Q: The target is a SirA family protein from Sulfolobaceae, with this sequence: MSEEVDLTKQSGGCGANSPAVTLMKTWLEKGGNRNIKVVATPGVQVDQVEMWVAAMSEQGVKLIEKKIEDGKVVFTISLP

The starting minibinder has this sequence: SRKARMLRRLRISLRAMARLREFMIRRTDSRREVREAYDMEREFRRYLLKQAKRVLGLAPDADDAIADAVLDED

Predicted structure:
């Protein structure tokens, strides 16, 4: 079963609880060699997810798919 | 060993977070956003210290010195 991270259920914004930290924790806790789905609200959350993927691309993180569903953005991200 | 592999993953994650912080800082002229990037890194390191203590078999409230040294290794 694919892991899903729903950022829209969080109080985002300040450093310790940022979307980027959440994704880093997810990768560490669940491990790699898998795809995850990330659900984000347009704006800051989407920006941070895209920035995180760009920053982690040297480590092998890849964006597989990005689509819009019900006013939210759903990413499929490959974690090495 | 499994323990050694887990500690290595924690160290790699810490270095990845430092790269993310640098990426964020380069994208802004805002002192607030710079502080937020460093705060993000500091909080993530705090999380990693807890994970390192768990891997090392230390109590959650044990002194941080050993876990800090392990995270800063090579």
């Amino acid at each position: 079963m694919s892991e899903e991270v729903d950022l829209t259920k969080q109080s985002g914004g300040c450093g310790a609880n940022s979307p980027a930290v959440t994704l880093m924790k997810t990768w560490l806790e669940k491990g790699g060699n898998r795809n995850i789905k990330v659900v984000a609200t347009p704006g800051v959350q989407v920006d941070q997810v895209e920035m995180w993927v760009a920053a982690m691309s040297e480590q092998g993180v890849k964006l597989i798919e990005k689509k819009i569903e019900d006013g939210k953005v759903v990413f499929t991200i490959s974690l090495p | 060993s499994r323990k050694a592999r887990m500690l290595r993953r924690l160290r790699i994650s810490l270095r990845a977070m430092a790269r993310l912080r640098e990426f964020m800082i380069r994208r802004t002229d805002s002192r607030r956003e710079v502080r937020e990037a460093y705060d993000m890194e500091r909080e993530f390191r705090r999380y990693l210290l807890k994970q390192a203590k768990r891997v090392l078999g230390l109590a959650p409230d044990a002194d941080d010195a050993i876990a800090d040294a392990v995270l800063d290794e090579d």

A: All structures and effects on binding here are a prediction model's best guesses, not measured results.

Q: Binder Glu43 touches target Ala16. If the binder carried glutamate 43 to methionine, would its binding get stronger?

A: No, it is predicted to weaken instead. Methionine meets the same alanine and adds no partner, so a polar side chain may be more comfortable beside this target loop. The starting design remains the baseline.

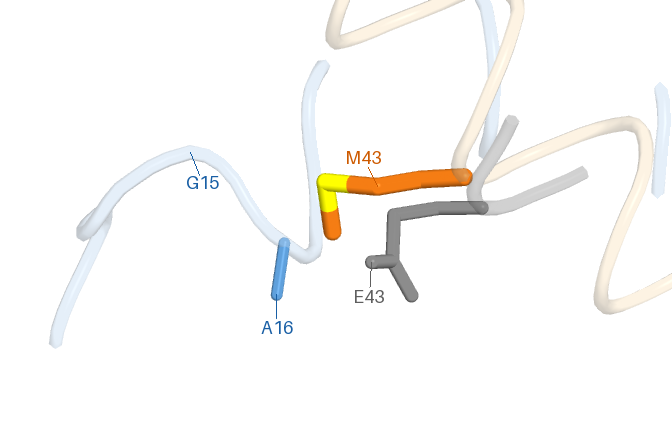
Glutamate 43 to methionine near target Gly15 and Ala16, with the old side chain gray, the new one orange and target residues blue. These views use one predicted model apiece and draw its polar contacts as dashes; some don't hold up in repeat predictions, and the text doesn't count them.

Q: Binder Leu20 rests against target Trp52, and binder Glu43 against target Ala16. What is the expected outcome of leucine 20 to proline with glutamate 43 to isoleucine?

A: Probably greatly diminished binding, with no reliable placement on the target. Proline lacks a backbone amide hydrogen and may disrupt the binder's first helix, though this mutant cannot separate the two mutations.

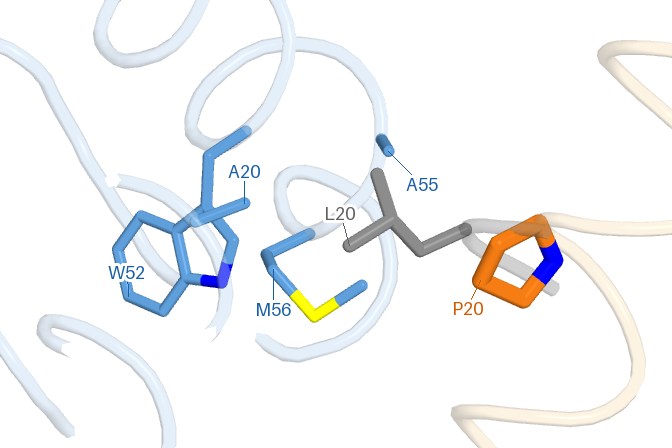
Leucine 20 to proline, with the mutant overlaid on the earlier pose, near target Ala20, Trp52, Ala55 and Met56.

Q: Binder Tyr47 lies against target Lys25 and hydrogen bonds to target Glu29, while binder Leu48 grazes target Leu28. Does tyrosine 47 to isoleucine with leucine 48 to phenylalanine improve recognition?

A: No, predicted recognition worsens sharply, and the binder's position becomes uncertain. Isoleucine cannot supply tyrosine's hydrogen bond, and phenylalanine might crowd the interface; either could contribute.

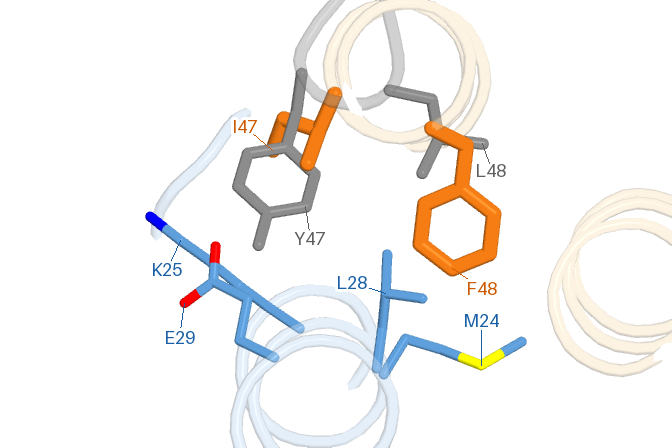
Tyrosine 47 to isoleucine and leucine 48 to phenylalanine, with target Met24, Lys25, Leu28 and Glu29.

Q: Binder Arg9 hydrogen bonds to the backbone of target Leu28, and binder Ala16 touches target Met24 and Met56. How does arginine 9 to tyrosine with alanine 16 to isoleucine stack up against the baseline?

A: Behind it in predicted binding. The tyrosine meets target Trp27 and the isoleucine adds target Ala55, but the hydrogen bond disappears, as does a salt bridge from binder Arg19 to target Glu58. The added nonpolar contacts may not repay those losses.

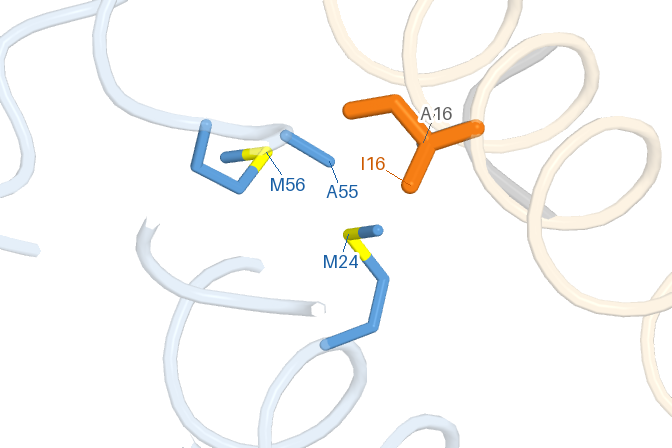
Alanine 16 to isoleucine, with the old binder overlaid on the new pose, near target Met24, Ala55 and Met56.

Q: Binder Lys53, on the second helix, has no lasting contact with the target. Is the lysine 53 to arginine mutant a poorer binder than the baseline?

A: No, it is modelled as an equivalent binder. Arginine keeps the positive charge and likewise finds no regular partner, so the baseline stands.

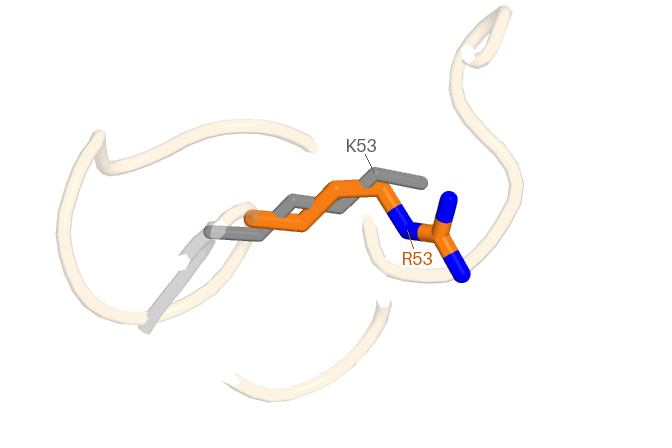
Lysine 53 to arginine, with no target residue near enough to draw.

Q: Binder Phe23 sits against target Met51, Ala54 and Ala55. Is phenylalanine 23 to methionine predicted to be an improvement?

A: Yes, a large improvement, and this mutant becomes the baseline. Methionine touches the same residues, and its flexible chain probably fits this target helix better than a rigid ring. Elsewhere, binder Ile12 gains target Gln59, and binder Ser13 gains target Met24 as binder Ala16 loses it. Binder Arg9 trades its hydrogen bond for contact with target Trp27.

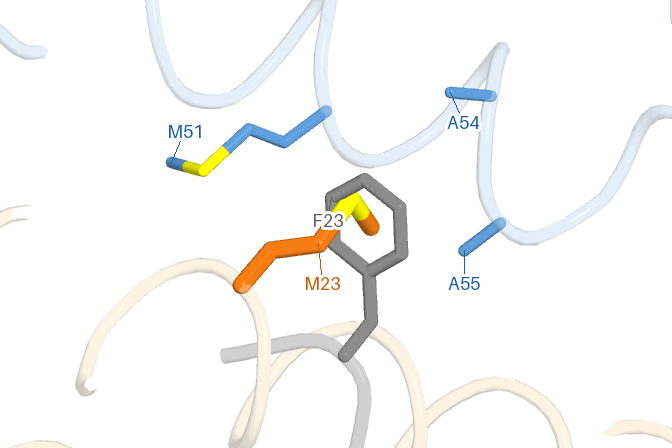
Phenylalanine 23 to methionine, with target Met51, Ala54 and Ala55.

Q: Binder Leu10 leans on target Leu28. If the binder carried leucine 10 to proline, would its binding get stronger?

A: No, it is expected to weaken. Proline still reaches target Leu28, so the contacts do not explain the drop; strain in the first helix is a plausible cause.

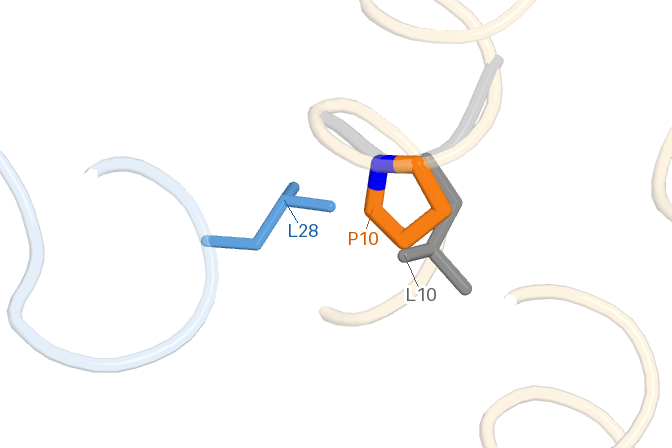
Leucine 10 to proline, beside target Leu28.

Q: Binder Arg9 now touches target Trp27, and binder Ala16 touches target Ala55 and Met56. What is the expected outcome of arginine 9 to valine with alanine 16 to phenylalanine?

A: Probably much diminished binding. Valine meets target Trp27 and Leu28, while phenylalanine adds target Ala20, Met24, Met51 and Trp52. However, binder Ser13 loses target Met24 and Leu28, and binder Arg19 loses a hydrogen bond to the backbone of target Ala55. The ring may wedge the surfaces apart, although losing the arginine could also matter.

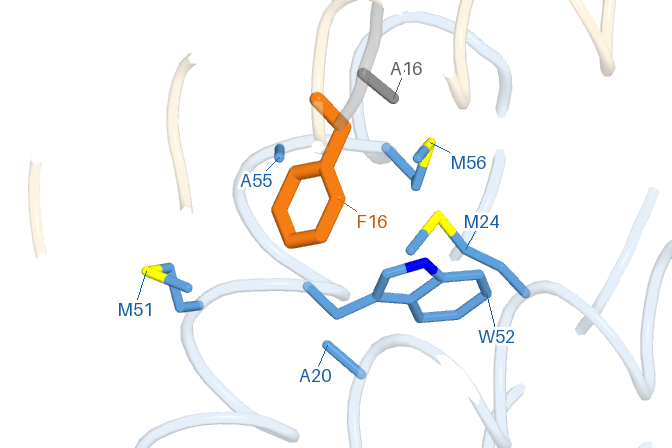
Alanine 16 to phenylalanine, among target Ala20, Met24, Met51, Trp52, Ala55 and Met56.

Q: Binder Leu10 has target Leu28 as its partner. Does leucine 10 to valine improve recognition?

A: No, computed recognition worsens greatly. Valine only brushes target Leu28, binder Ser13 loses target Met24 and Leu28, and binder Leu20 loses target Trp52. The shorter side chain probably lacks the reach to keep this helix seated.

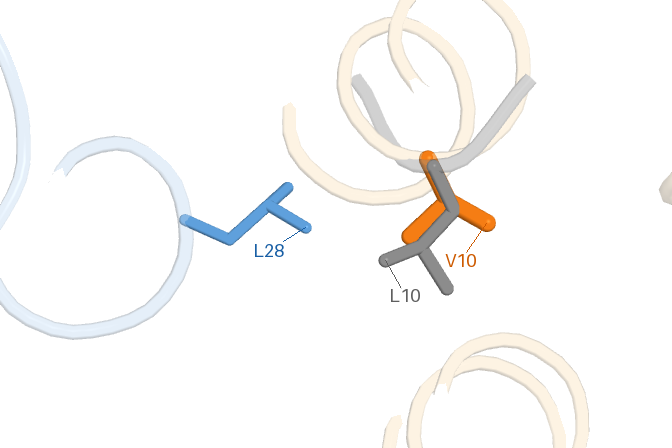
Leucine 10 to valine, beside target Leu28.

Q: Binder Arg9 lies along target Trp27. How does arginine 9 to tryptophan stack up against the baseline?

A: Far behind it in predicted binding. Tryptophan touches target Trp27 and Leu28, but binder Leu20 loses target Ala20 and binder Met40 loses target Val21. A bulky ring here may shift the whole binder, whereas slender, flexible arginine can adapt to the surface.

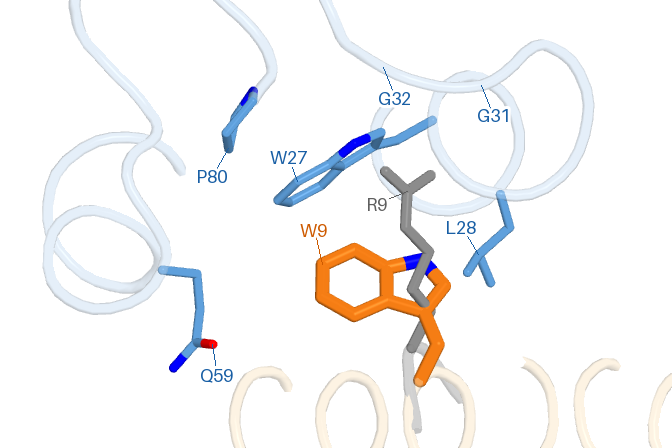
Arginine 9 to tryptophan, with target Trp27, Leu28, Gly31, Gly32, Gln59 and Pro80.

Q: Binder Leu10 contacts target Leu28, and binder Leu20 contacts target Ala20, Met51 and Trp52. Is the mutant with leucine 10 to lysine and leucine 20 to lysine a poorer binder?

A: Yes, it is predicted to be far poorer, with no dependable bound arrangement. Both mutations put a charge against nonpolar surface, where shedding water is probably too costly.

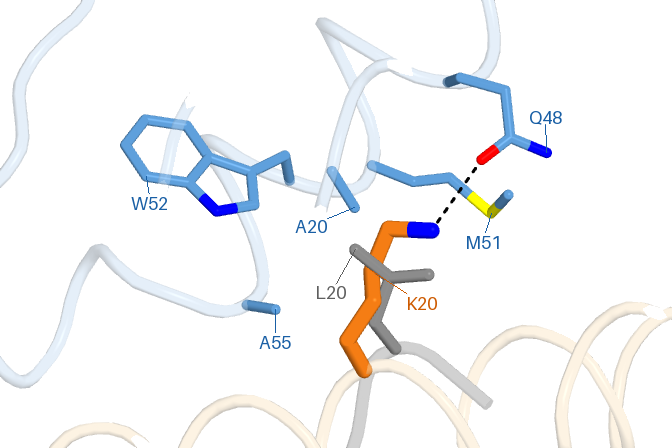
Leucine 20 to lysine, with target Ala20, Gln48, Met51, Trp52 and Ala55.

Q: Binder Arg9 and Leu10 meet target Trp27 and Leu28, respectively. Is arginine 9 to phenylalanine with leucine 10 to methionine predicted to be an improvement?

A: No, a large step backward. Phenylalanine touches both target residues and methionine keeps target Leu28. Binder Tyr47 gains that leucine, but binder Ser13 and Phe44 lose it. This fits the idea that a ring at position 9 unsettles the interface, though methionine may share the blame.

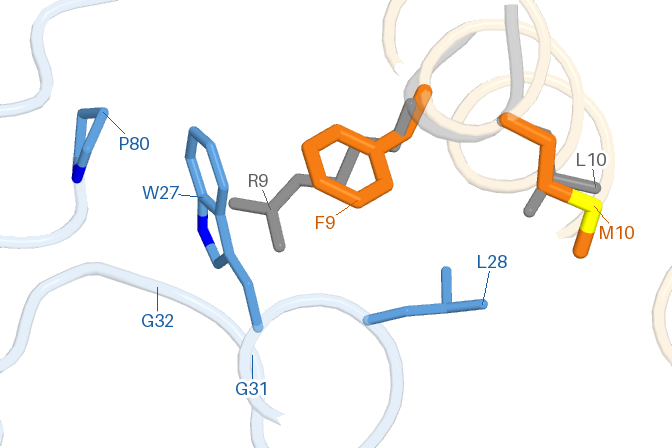
Arginine 9 to phenylalanine and leucine 10 to methionine, with target Trp27, Leu28, Gly31, Gly32 and Pro80.

Q: Binder Met6 touches target Leu28, and binder Met23 covers target Met51, Ala54 and Ala55. With methionine 6 to tyrosine and methionine 23 to tyrosine, would binding get stronger?

A: No, it is predicted to weaken greatly. Binder Tyr6 hardly reaches target Leu28, Tyr23 keeps only target Met51, and binder Arg9 loses target Trp27. As with phenylalanine, a ring at position 23 may fit poorly, but its effect is not isolated here.

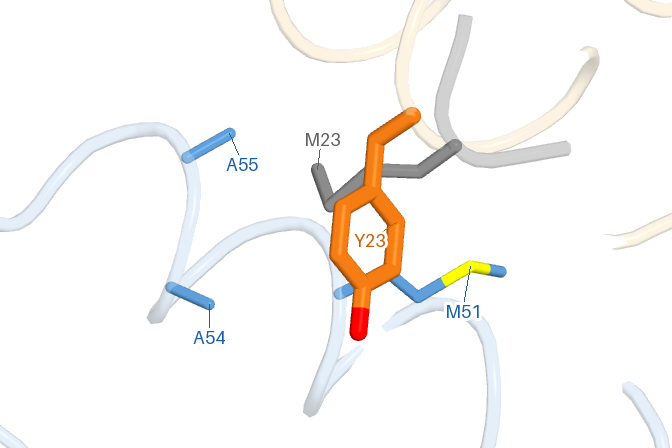
Methionine 23 to tyrosine, with target Met51, Ala54 and Ala55.

Q: Binder Ser13 nestles against target Met24 and Leu28. What is the expected outcome of serine 13 to alanine?

A: Probably unchanged binding. Alanine keeps both partners, suggesting that the hydroxyl contributes little. The baseline retains serine.

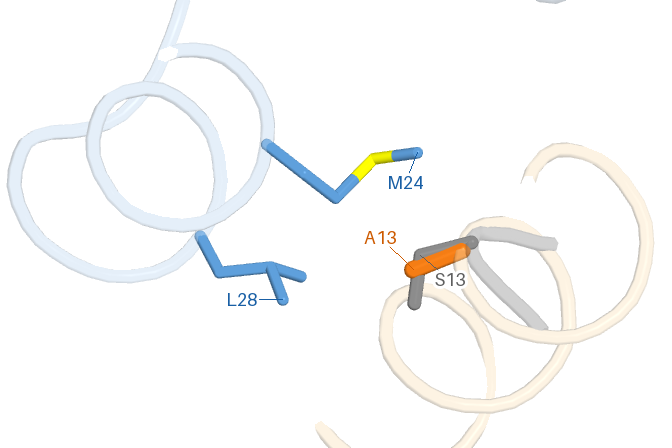
Serine 13 to alanine, with target Met24 and Leu28.

Q: Binder Val55 makes no consistent contact with the target. Does valine 55 to threonine improve recognition?

A: No, modelled recognition is essentially unaffected. Threonine has a similar shape and also stays out of the interface, which probably explains the tie.

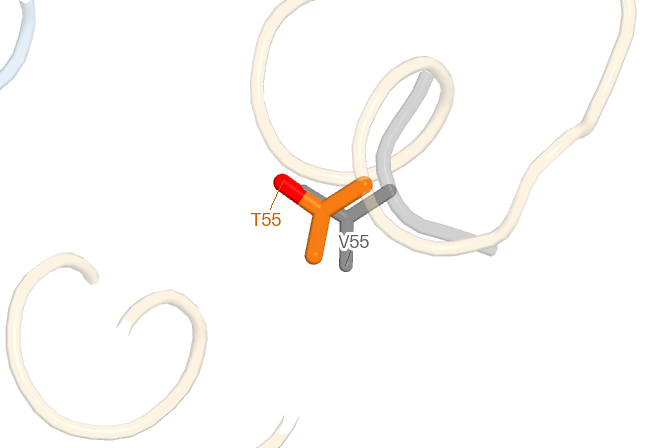
Valine 55 to threonine, with no target residue near enough to draw.

Q: Binder Leu20 touches target Ala20, Met51 and Trp52, while binder Phe44 touches target Val21, Met24 and Leu28. How does leucine 20 to valine with phenylalanine 44 to alanine stack up against the baseline?

A: Ahead of it in predicted binding, so both mutations join the baseline. Valine keeps target Met51 and Trp52, and alanine keeps target Met24. Although some contacts go, binder Ile12, Met17 and Tyr47 gain target Met56, Ala20 and Met24, respectively. Smaller side chains may let their neighbours settle closer, but neither mutation can be credited alone.

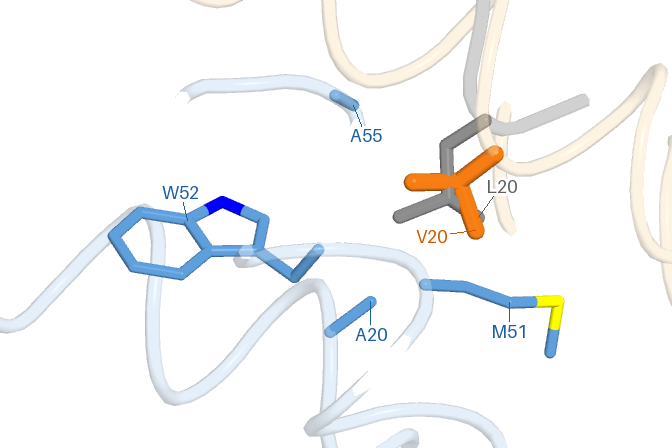
Leucine 20 to valine, with target Ala20, Met51, Trp52 and Ala55.

Q: Binder Ile12 contacts target Trp27, Met56 and Gln59, and binder Arg27 forms a salt bridge with target Asp47. Is the mutant with isoleucine 12 to tyrosine and arginine 27 to methionine a poorer binder?

A: No, it is computed to be about equivalent, and the baseline stays. Tyrosine keeps only target Gln59, while methionine exchanges the salt bridge for contact with target Met51. Binder Met17 gains target Trp52 but loses target Val21. The gains and losses may roughly cancel.

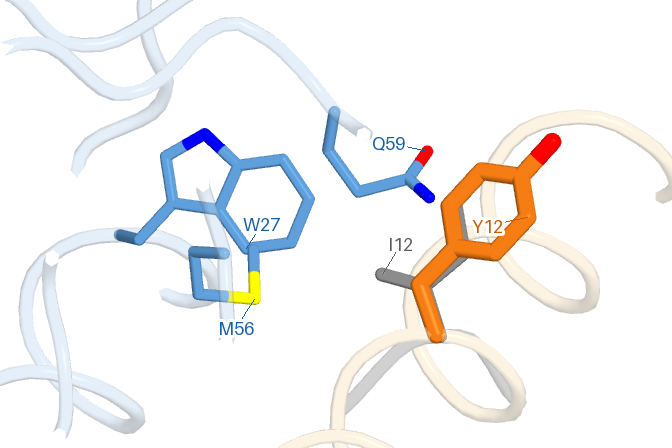
Isoleucine 12 to tyrosine, with target Trp27, Met56 and Gln59.

Q: Binder Ser13 touches target Met24, and binder Tyr47 spans target Met24, Lys25, Leu28 and Glu29, hydrogen bonding to that glutamate. Is serine 13 to asparagine with tyrosine 47 to glutamate predicted to be an improvement?

A: No, a step backward. Asparagine adds target Trp27, but the new glutamate keeps only target Met24 and Lys25. The hydrogen bond is gone, as is the salt bridge from binder Arg27. A negative charge near target Glu29 may be unfavorable, though asparagine could contribute too.

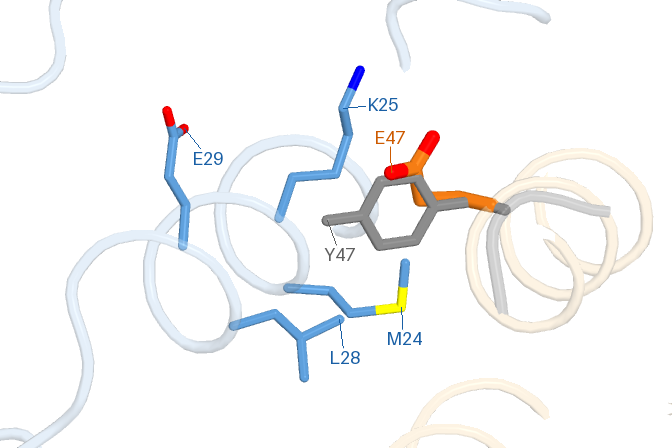
Tyrosine 47 to glutamate, with target Met24, Lys25, Leu28 and Glu29.

Q: Which design comes out best overall?

A: The one combining phenylalanine 23 to methionine, leucine 20 to valine and phenylalanine 44 to alanine. It is predicted to bind far better than the start, with a confidently modelled interface.

Its sequence is: SRKARMLRRLRISLRAMARVREMMIRRTDSRREVREAYDMEREARRYLLKQAKRVLGLAPDADDAIADAVLDED

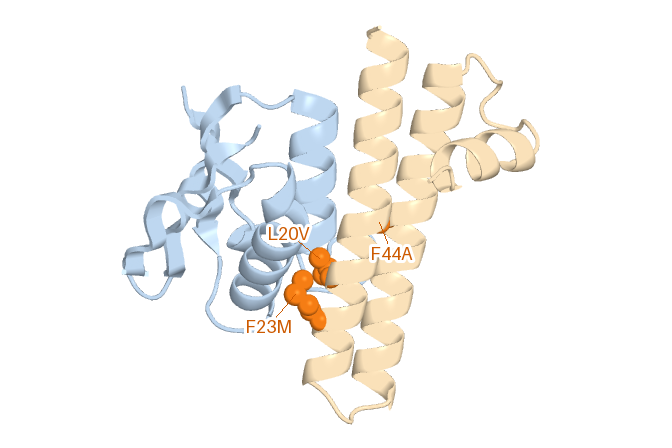
The whole final complex, with the target pale blue, the binder pale orange and side chains that differ from the start as orange spheres.

Q: What does this target want from a binder?

A: The predictions favor a mostly nonpolar face with modestly sized side chains. On the binder's first helix, that means flexible Met23 against target Met51 and Ala55, and Leu10 reaching target Leu28. Between them, small residues at 13 and 16 face target Met24 and Met56, respectively, binder Met17 covers target Ala20, Val21 and Met24, and binder Val20 meets target Met51 and Trp52.

On the second helix, they favor Ala44 when paired with Val20, and Tyr47 hydrogen bonding to target Glu29. Binder Arg9 and Glu43 are worth keeping beside target Trp27 and Ala16, respectively.

They argue against proline in the first helix, valine at binder position 10, lysines at 10 and 20 together, rings at 9 or 23, and probably bulk at 16. In these models, a side chain that touches more of the target can still leave the whole binder fitting less well.